The starting design was a 75-residue helical minibinder directed against the UDP-N-acetylglucosamine transferase subunit ALG13 from Agaricomycotina. All structures and binding outcomes described here were computed, with no affinity measurements behind them.

Target sequence, possibly a single domain: MIAFVTVGSTTFDPLVEAAVSDEFLEALLDKGFKRLIVQRGRSDLKLKGIPESGNSVTLHRRGIDIELWKYKPSLRTEMEMSNLVISHAGSGTIIEALRLHKPLIVVPNPTLLDDHQQELAQALDGLGYLKTSTASDLARTLSTFDTEKIVTFPPIDGSRFARLVDEEVGYQ

Starting binder sequence: SLEEQKKELKPALIVIRDRFRRVFEEGKSDREEVRELYPMMKELHEKIKRVYPNPKFLEEFELLKVLVMLLAFSQ

Here is the predicted structure of the unmutated complex.
Amino acid sequence: MIAFVTVGSTTFDPLVEAAVSDEFLEALLDKGFKRLIVQRGRSDLKLKGIPESGNSVTLHRRGIDIELWKYKPSLRTEMEMSNLVISHAGSGTIIEALRLHKPLIVVPNPTLLDDHQQELAQALDGLGYLKTSTASDLARTLSTFDTEKIVTFPPIDGSRFARLVDEEVGYQ
Amino acid sequence: SLEEQKKELKPALIVIRDRFRRVFEEGKSDREEVRELYPMMKELHEKIKRVYPNPKFLEEFELLKVLVMLLAFSQ
């Protein structure tokens, strides 16, 4: 199984560092993951035991094959091949992962002053479409994450909503 | 009374219904229309919980509110 971690085009060092931590890699292995892809965005954080590279780095650590890189024009390939997506709370990334029916953990970046990321993540978690976490809780969230209990994100159909409104409040 | 509250909320629900039809079925809305829709739905959601207790209706409304939020902030 493949896990994909993305921070979009942002700097989110705590999530990147958590994604390659021993605790998280052990949780991944226990869940049957063998491969981890980390898109680190604008992070320049030097990670312990990981060589600096201009494009990408690959290594093997604690039973996991790890690939790290900063940017690609599209994340579609990584999302399609993955069995789990872990994302910052970017709405575009959330929409794409949910439409692909990927199990999704969302980690809002607490240093951003965009209060909509937290609100969005909490609403989707409350509806059962994803789980929210923090960088510090990531390994524990993964260990307790039951992908079989995730509600399938439905196709969007405006006529379906119109019928529900008409039925509930009456036609007019 | 409950019936008076239903009469008050019904026009707002019809506006939301029609805007959703345009956004998702006809593709005839602009970014400003989507951004305006979210705060309307957020305010309305809190009111309809007390007036329209049908769980299926409330779940669907919340899902569509969240979808509008996703679209408004991705633009």

Binder helix 1 lay along the target's C-terminal helix, where the binder's Ile16 and Phe20, joined by Phe61 and Leu64 from helix 3, surrounded target Phe161. Binder Arg17 and Glu60 formed salt bridges with target Asp166 and Arg160, respectively. The rest of helix 3 crossed a largely hydrophobic surface that included target Ile95, Leu120, Leu124 and Phe153. Each mutant was compared with its parent, the best design up to that point.

## Lys10Tyr + Ile14Val + Phe61Asn

This mutant was predicted to bind far worse than the starting design and was dropped. It could not be placed reliably on the target. In the parent, Lys10 had hydrogen-bonded to the backbone of target Val169, and Phe61 had rested against target Phe161. A small polar asparagine plausibly suited that aromatic site poorly, although the substitutions were not separated.

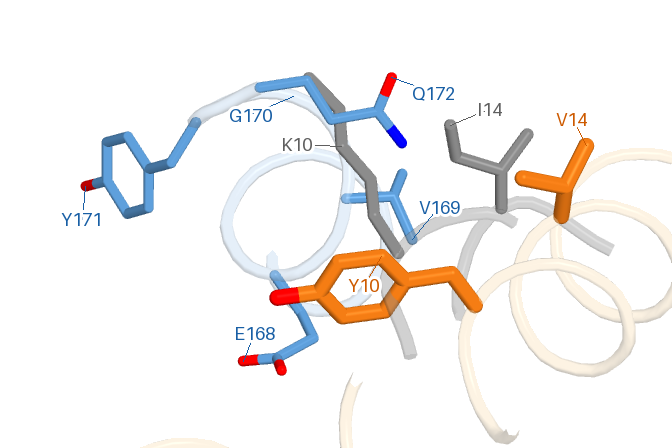
Lys10Tyr and Ile14Val (old side chains gray, new ones orange) with target Glu168, Val169, Gly170, Tyr171 and Gln172 (blue). Here and below, any dashes link polar atoms that lie close in one sampled model; the description keeps to bonds found in a majority of the models.

## Leu63Lys + Leu71Tyr

The pair was expected to enhance affinity and was carried forward. Binder Leu71 had made no lasting contact, whereas Tyr71 reached target Ile95 and Ile156 and hydrogen-bonded to target Arg99. Binder residue 63 moved from target Tyr129 and Pro154 to Leu127. Tyrosine's ring and hydroxyl suit a hydrophobic patch with a polar edge, but either substitution could have contributed.

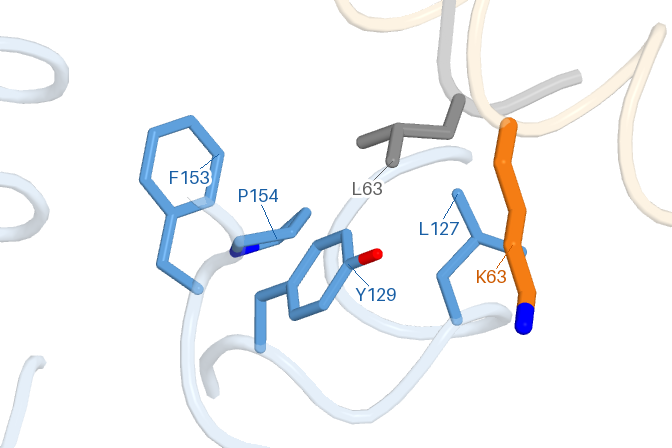
Leu63Lys with target Leu127, Tyr129, Phe153 and Pro154.

## Ile14Arg + Met69Ile

These substitutions were predicted to be damaging, so the parent stayed. No dependable model of the complex emerged. Binder Ile14 had lacked a steady partner, while Met69 had lain against target Glu119 and Leu120. A shorter, branched isoleucine may have fitted less well there, or the new charge may have interfered.

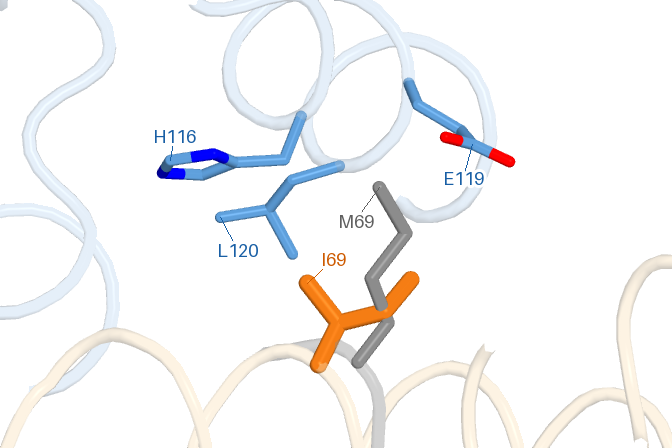
Met69Ile with target His116, Glu119 and Leu120.

## Asn54Gln + Phe61Trp

The mutant was predicted to bind about as well as the parent and was not adopted. Binder Trp61 still met target Phe161, suggesting room for a larger ring, while Gln54 lost the loop's hydrogen bond to target Glu168. Elsewhere, binder Arg21 gained a salt bridge to target Asp166, and binder Phe20 parted from target Phe161. Gains and losses may have cancelled.

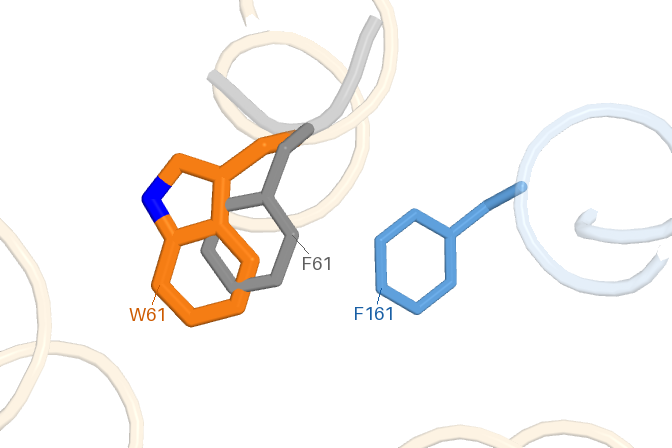
Phe61Trp beside target Phe161.

## Ile14Val

Alone, Ile14Val was predicted to be tolerated without benefit, and the parent kept isoleucine. The valine picked up a contact with target Tyr171 that apparently mattered little. This suggested that the first mutant had suffered mainly from its other substitutions, although its parent differed.

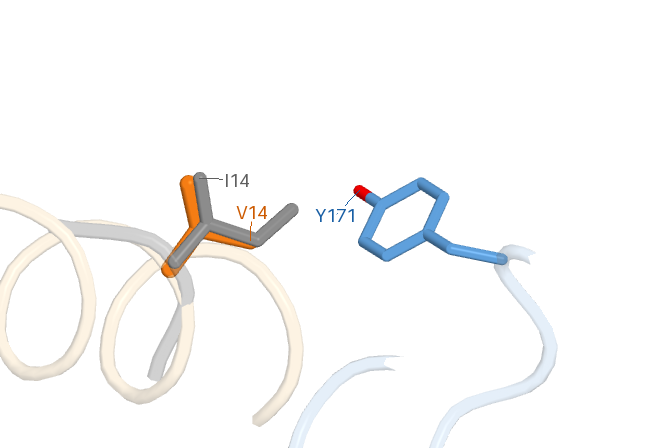
Ile14Val beside target Tyr171.

## Leu67Ile + Phe73Met

This mutant was expected to be a stronger binder and became the parent. Binder Ile67 kept leucine's contact with target Phe153 and added Pro154 and Ile156 in the same target loop. Where Phe73 had met only target His116, Met73 also reached target Gln117 and Leu120, and its backbone hydrogen-bonded to target Ser91. Both positions stayed hydrophobic, so a better match in shape was a likely explanation.

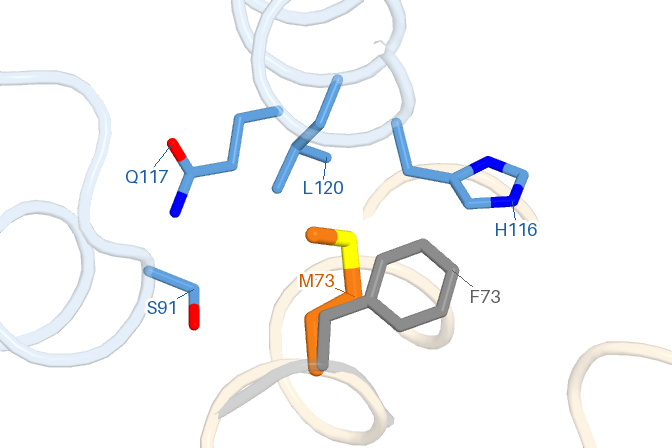
Phe73Met with target Ser91, His116, Gln117 and Leu120.

## Leu2Arg + Phe20His + Ser74Ala

The combination was predicted to be advantageous, and all of it was retained. Binder residue 2 remained off the interface. His20 kept contact with target Gly158 and Phe161 but not Ile156, and Ala74 stayed against target Ser91 without the earlier backbone hydrogen bond. These local changes did not explain the gain. New contacts elsewhere may have helped: binder Lys6 engaged target Glu168 and Val169, and binder Leu13 met target Val165.

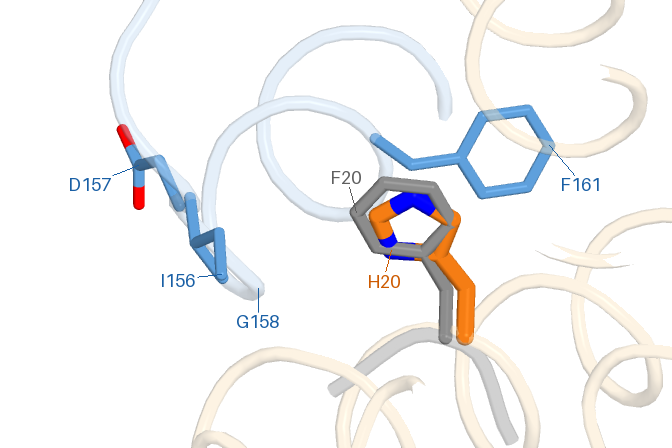
Phe20His with target Ile156, Asp157, Gly158 and Phe161.

## Arg21Leu + Phe57Leu

Together these were expected to reduce affinity, and neither was kept. Binder Leu21 settled against target Gly158, which arginine had only grazed, and Leu57 added target Phe161 and Val165 to that position's partners. However, binder Lys6 lost its hold on target Glu168 and Val169, and binder Arg17 left target Phe161. Extra contacts at the substituted sites were thus a poor guide to the outcome.

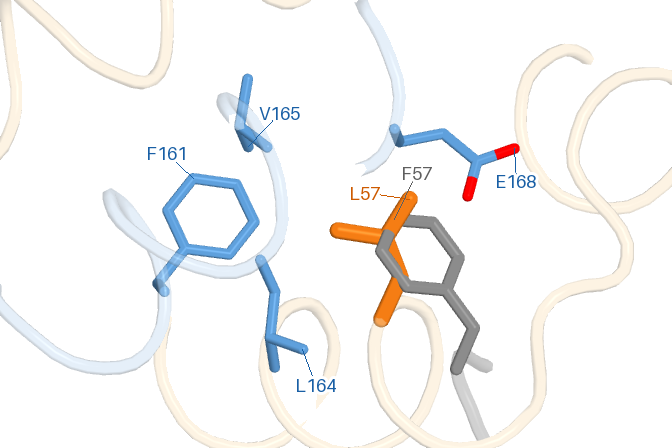
Phe57Leu with target Phe161, Leu164, Val165 and Glu168.

## Arg17Met + Lys63Leu + Ala74Leu

The mutant was expected to be a much weaker binder and was discarded. Binder Met17 still touched target Ala162 and Val165, but lost arginine's salt bridge to target Asp166 and its contacts with target Phe161 and Tyr171. Leu63 returned to target Tyr129 and Pro154, and the bulkier Leu74 shifted from target Ser91 to Ile95. The missing charge pair was a plausible cause, though it was not tested alone.

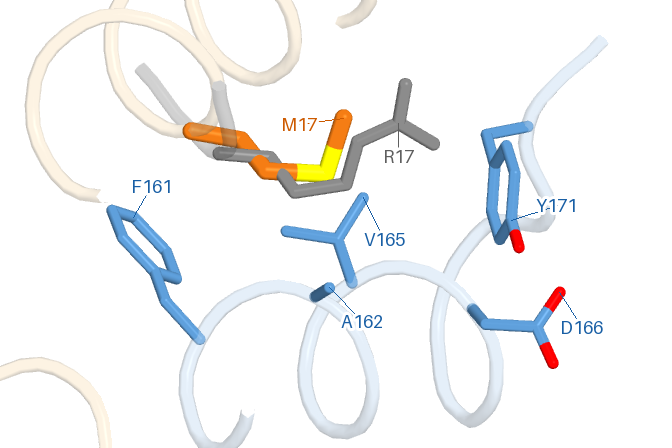
Arg17Met with target Phe161, Ala162, Val165, Asp166 and Tyr171.

## Leu64Ala

With Leu64Ala the design was predicted to bind better, and it became the parent. Alanine kept the contact with target Phe161 and gave up that with target Arg160. Binder Tyr52 and Asn54 gained contacts with target Val169 and Glu168, respectively, while binder Lys6 and Leu13 lost some of theirs. The smaller side chain may have let the target helix seat more comfortably.

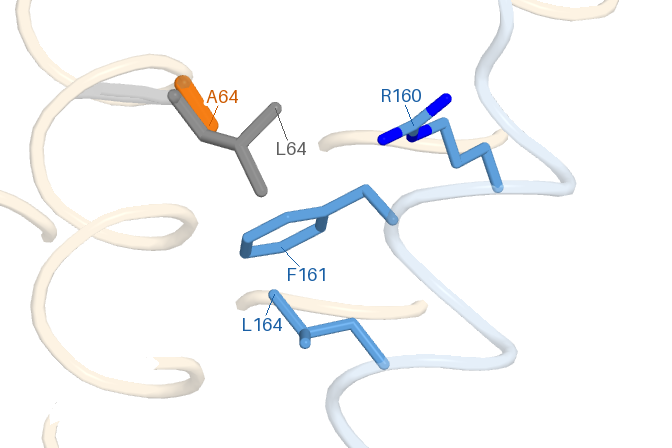
Leu64Ala with target Arg160, Phe161 and Leu164.

## Glu26Asn + Met69Arg

Predicted affinity was essentially unchanged by this pair, and the parent stood. Binder residue 26 had no steady target contact in either form. Arg69 made a salt bridge with target Glu119 while staying against target Leu120. The loss of binder Glu60's salt bridge to target Arg160 and Tyr71's hydrogen bond to target Arg99 may have offset it.

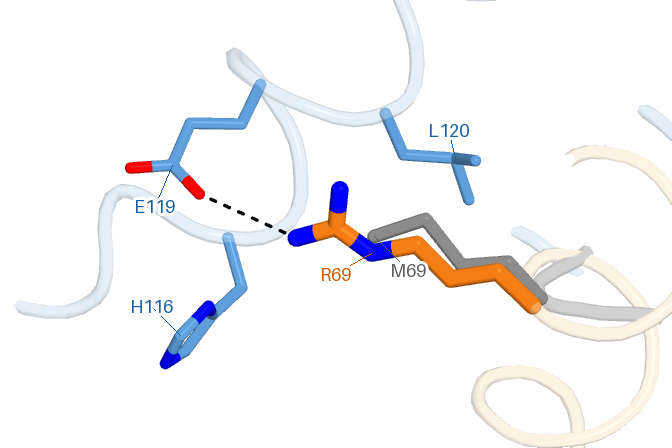
Met69Arg with target His116, Glu119 and Leu120.

## Leu9Glu + Leu13Ala

This mutant was predicted to bind worse and was set aside. Binder residue 9 stayed clear of the target, and Ala13 touched target Val169 as leucine had, so the contacts offered no clear cause. Removing both leucines may have thinned the hydrophobic packing around binder helix 1.

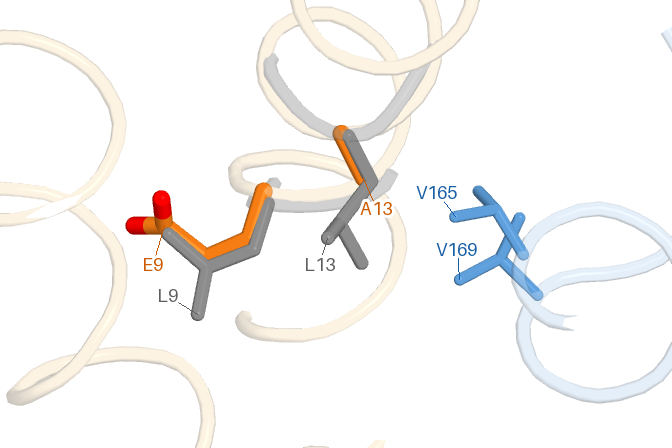
Leu13Ala and Leu9Glu with target Val165 and Val169.

## Phe57Asn + Val66Met

These substitutions were predicted to be severely damaging and were rejected. The bound arrangement was too uncertain to interpret. In the parent, Phe57 had covered target Leu164, Val165 and Glu168, and Val66 had nestled among target Ala123, Leu124 and Leu127. Asparagine may have removed needed hydrophobic surface, or methionine may have crowded a site that fitted valine.

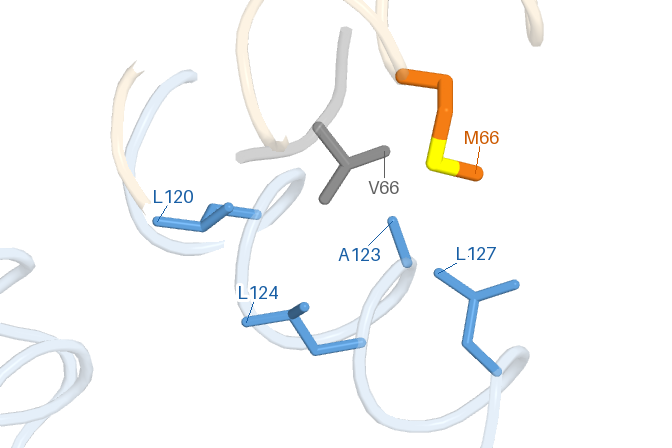
Val66Met with target Leu120, Ala123, Leu124 and Leu127.

## Met69Arg

By itself, Met69Arg was expected to leave affinity about the same, and methionine stayed. Arginine paired with target Glu119, hydrogen-bonded to target His116 and maintained contact with target Leu120. Binder Tyr71 again lost its hydrogen bond to target Arg99. That loss, or the cost of stripping water from charged groups, may have balanced the new bonds.

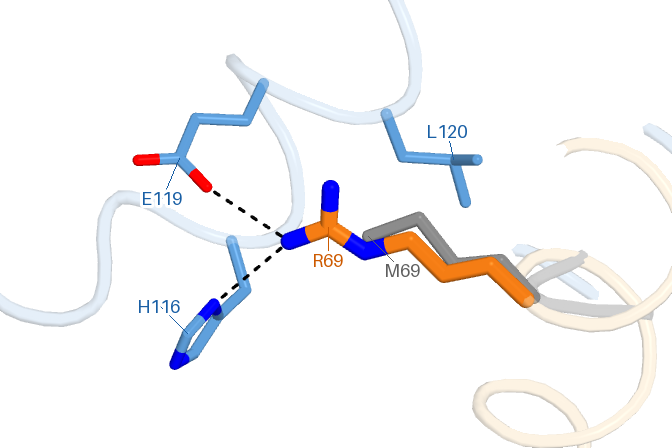
Met69Arg beside target His116, Glu119 and Leu120.

## Leu13Ile + Arg21Lys

This conservative pair was predicted to be tolerated, with no gain, and was not carried forward. Binder Ile13 reached target Val165 as well as Val169, while Lys21, like arginine, only skimmed the target. Binder Lys10 and Phe57 lost contact with target Val169 and Leu164, respectively, which suggested that packing had merely been redistributed.

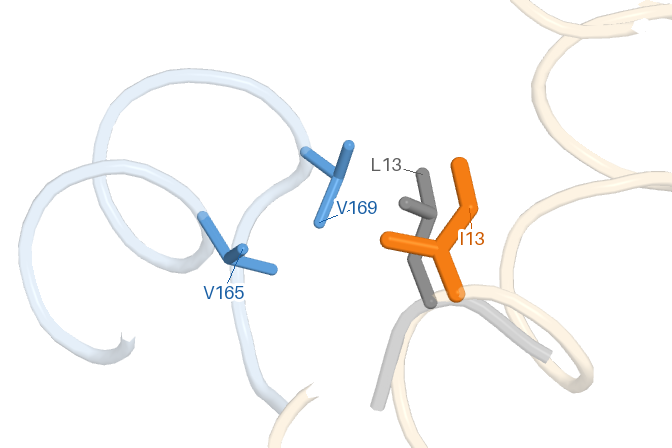
Leu13Ile with target Val165 and Val169.

## Glu60Gln

The Glu60Gln mutant was predicted to bind much like the parent, which was retained. Glutamine stayed against target Leu164 but could not form the salt bridge with target Arg160. That charge pair therefore appeared to contribute little.

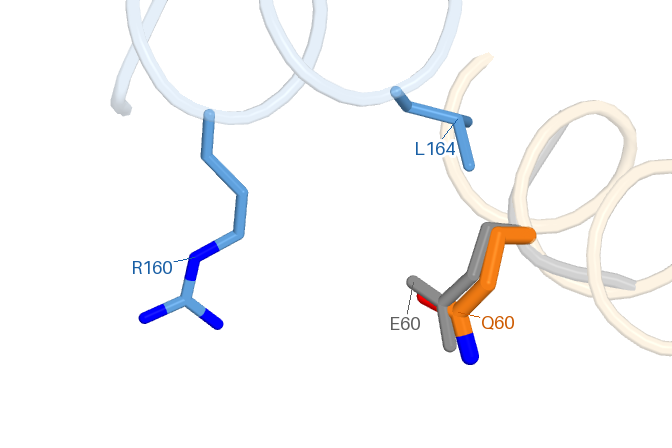
Glu60Gln with target Arg160 and Leu164.

## The final design and the target's preferences

The best design was the Leu64Ala mutant, which was expected to be a far stronger binder than the starting design and had a confidently modelled interface. In all, it carried Leu2Arg + Phe20His + Leu63Lys + Leu64Ala + Leu67Ile + Leu71Tyr + Phe73Met + Ser74Ala.

Final binder sequence: SREEQKKELKPALIVIRDRHRRVFEEGKSDREEVRELYPMMKELHEKIKRVYPNPKFLEEFEKAKVIVMLYAMAQ

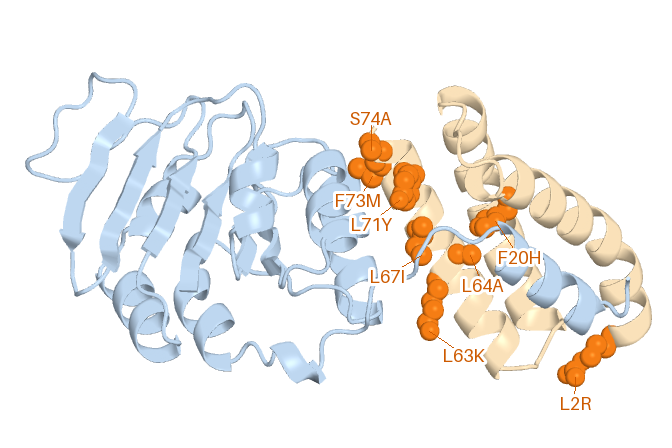
The final complex, with the target pale blue, the binder pale orange and side chains that differ from the start as orange spheres.

The predictions favored a mostly hydrophobic surface around target Phe161, Leu164, Val165 and Val169. On the binder, this meant aromatic residues at 57 and 61, leucine or isoleucine at 13, and a small alanine at 64, the only improvement isolated to one substitution. Histidine was accommodated at binder position 20, and Arg17 lay opposite target Asp166.

Further along binder helix 3, the favored design placed compact aliphatic residues at 66, 67 and 70 against target Leu124, Phe153 and Ile95. It also had tyrosine at 71 near target Arg99, flexible methionine at 73 beside target His116 and Leu120, lysine at 63 against target Leu127, and alanine at 74 against target Ser91. Salt bridges from binder positions 60 and 69 appeared optional.

The predictions disfavored combinations that put asparagine at binder position 57 or 61, removed Arg17 while enlarging residue 74, or replaced both Leu9 and Leu13 with charged or small residues. Arg21Leu + Phe57Leu and Ile14Arg + Met69Ile were also disfavored. Each of these cautions rested on substitutions made together.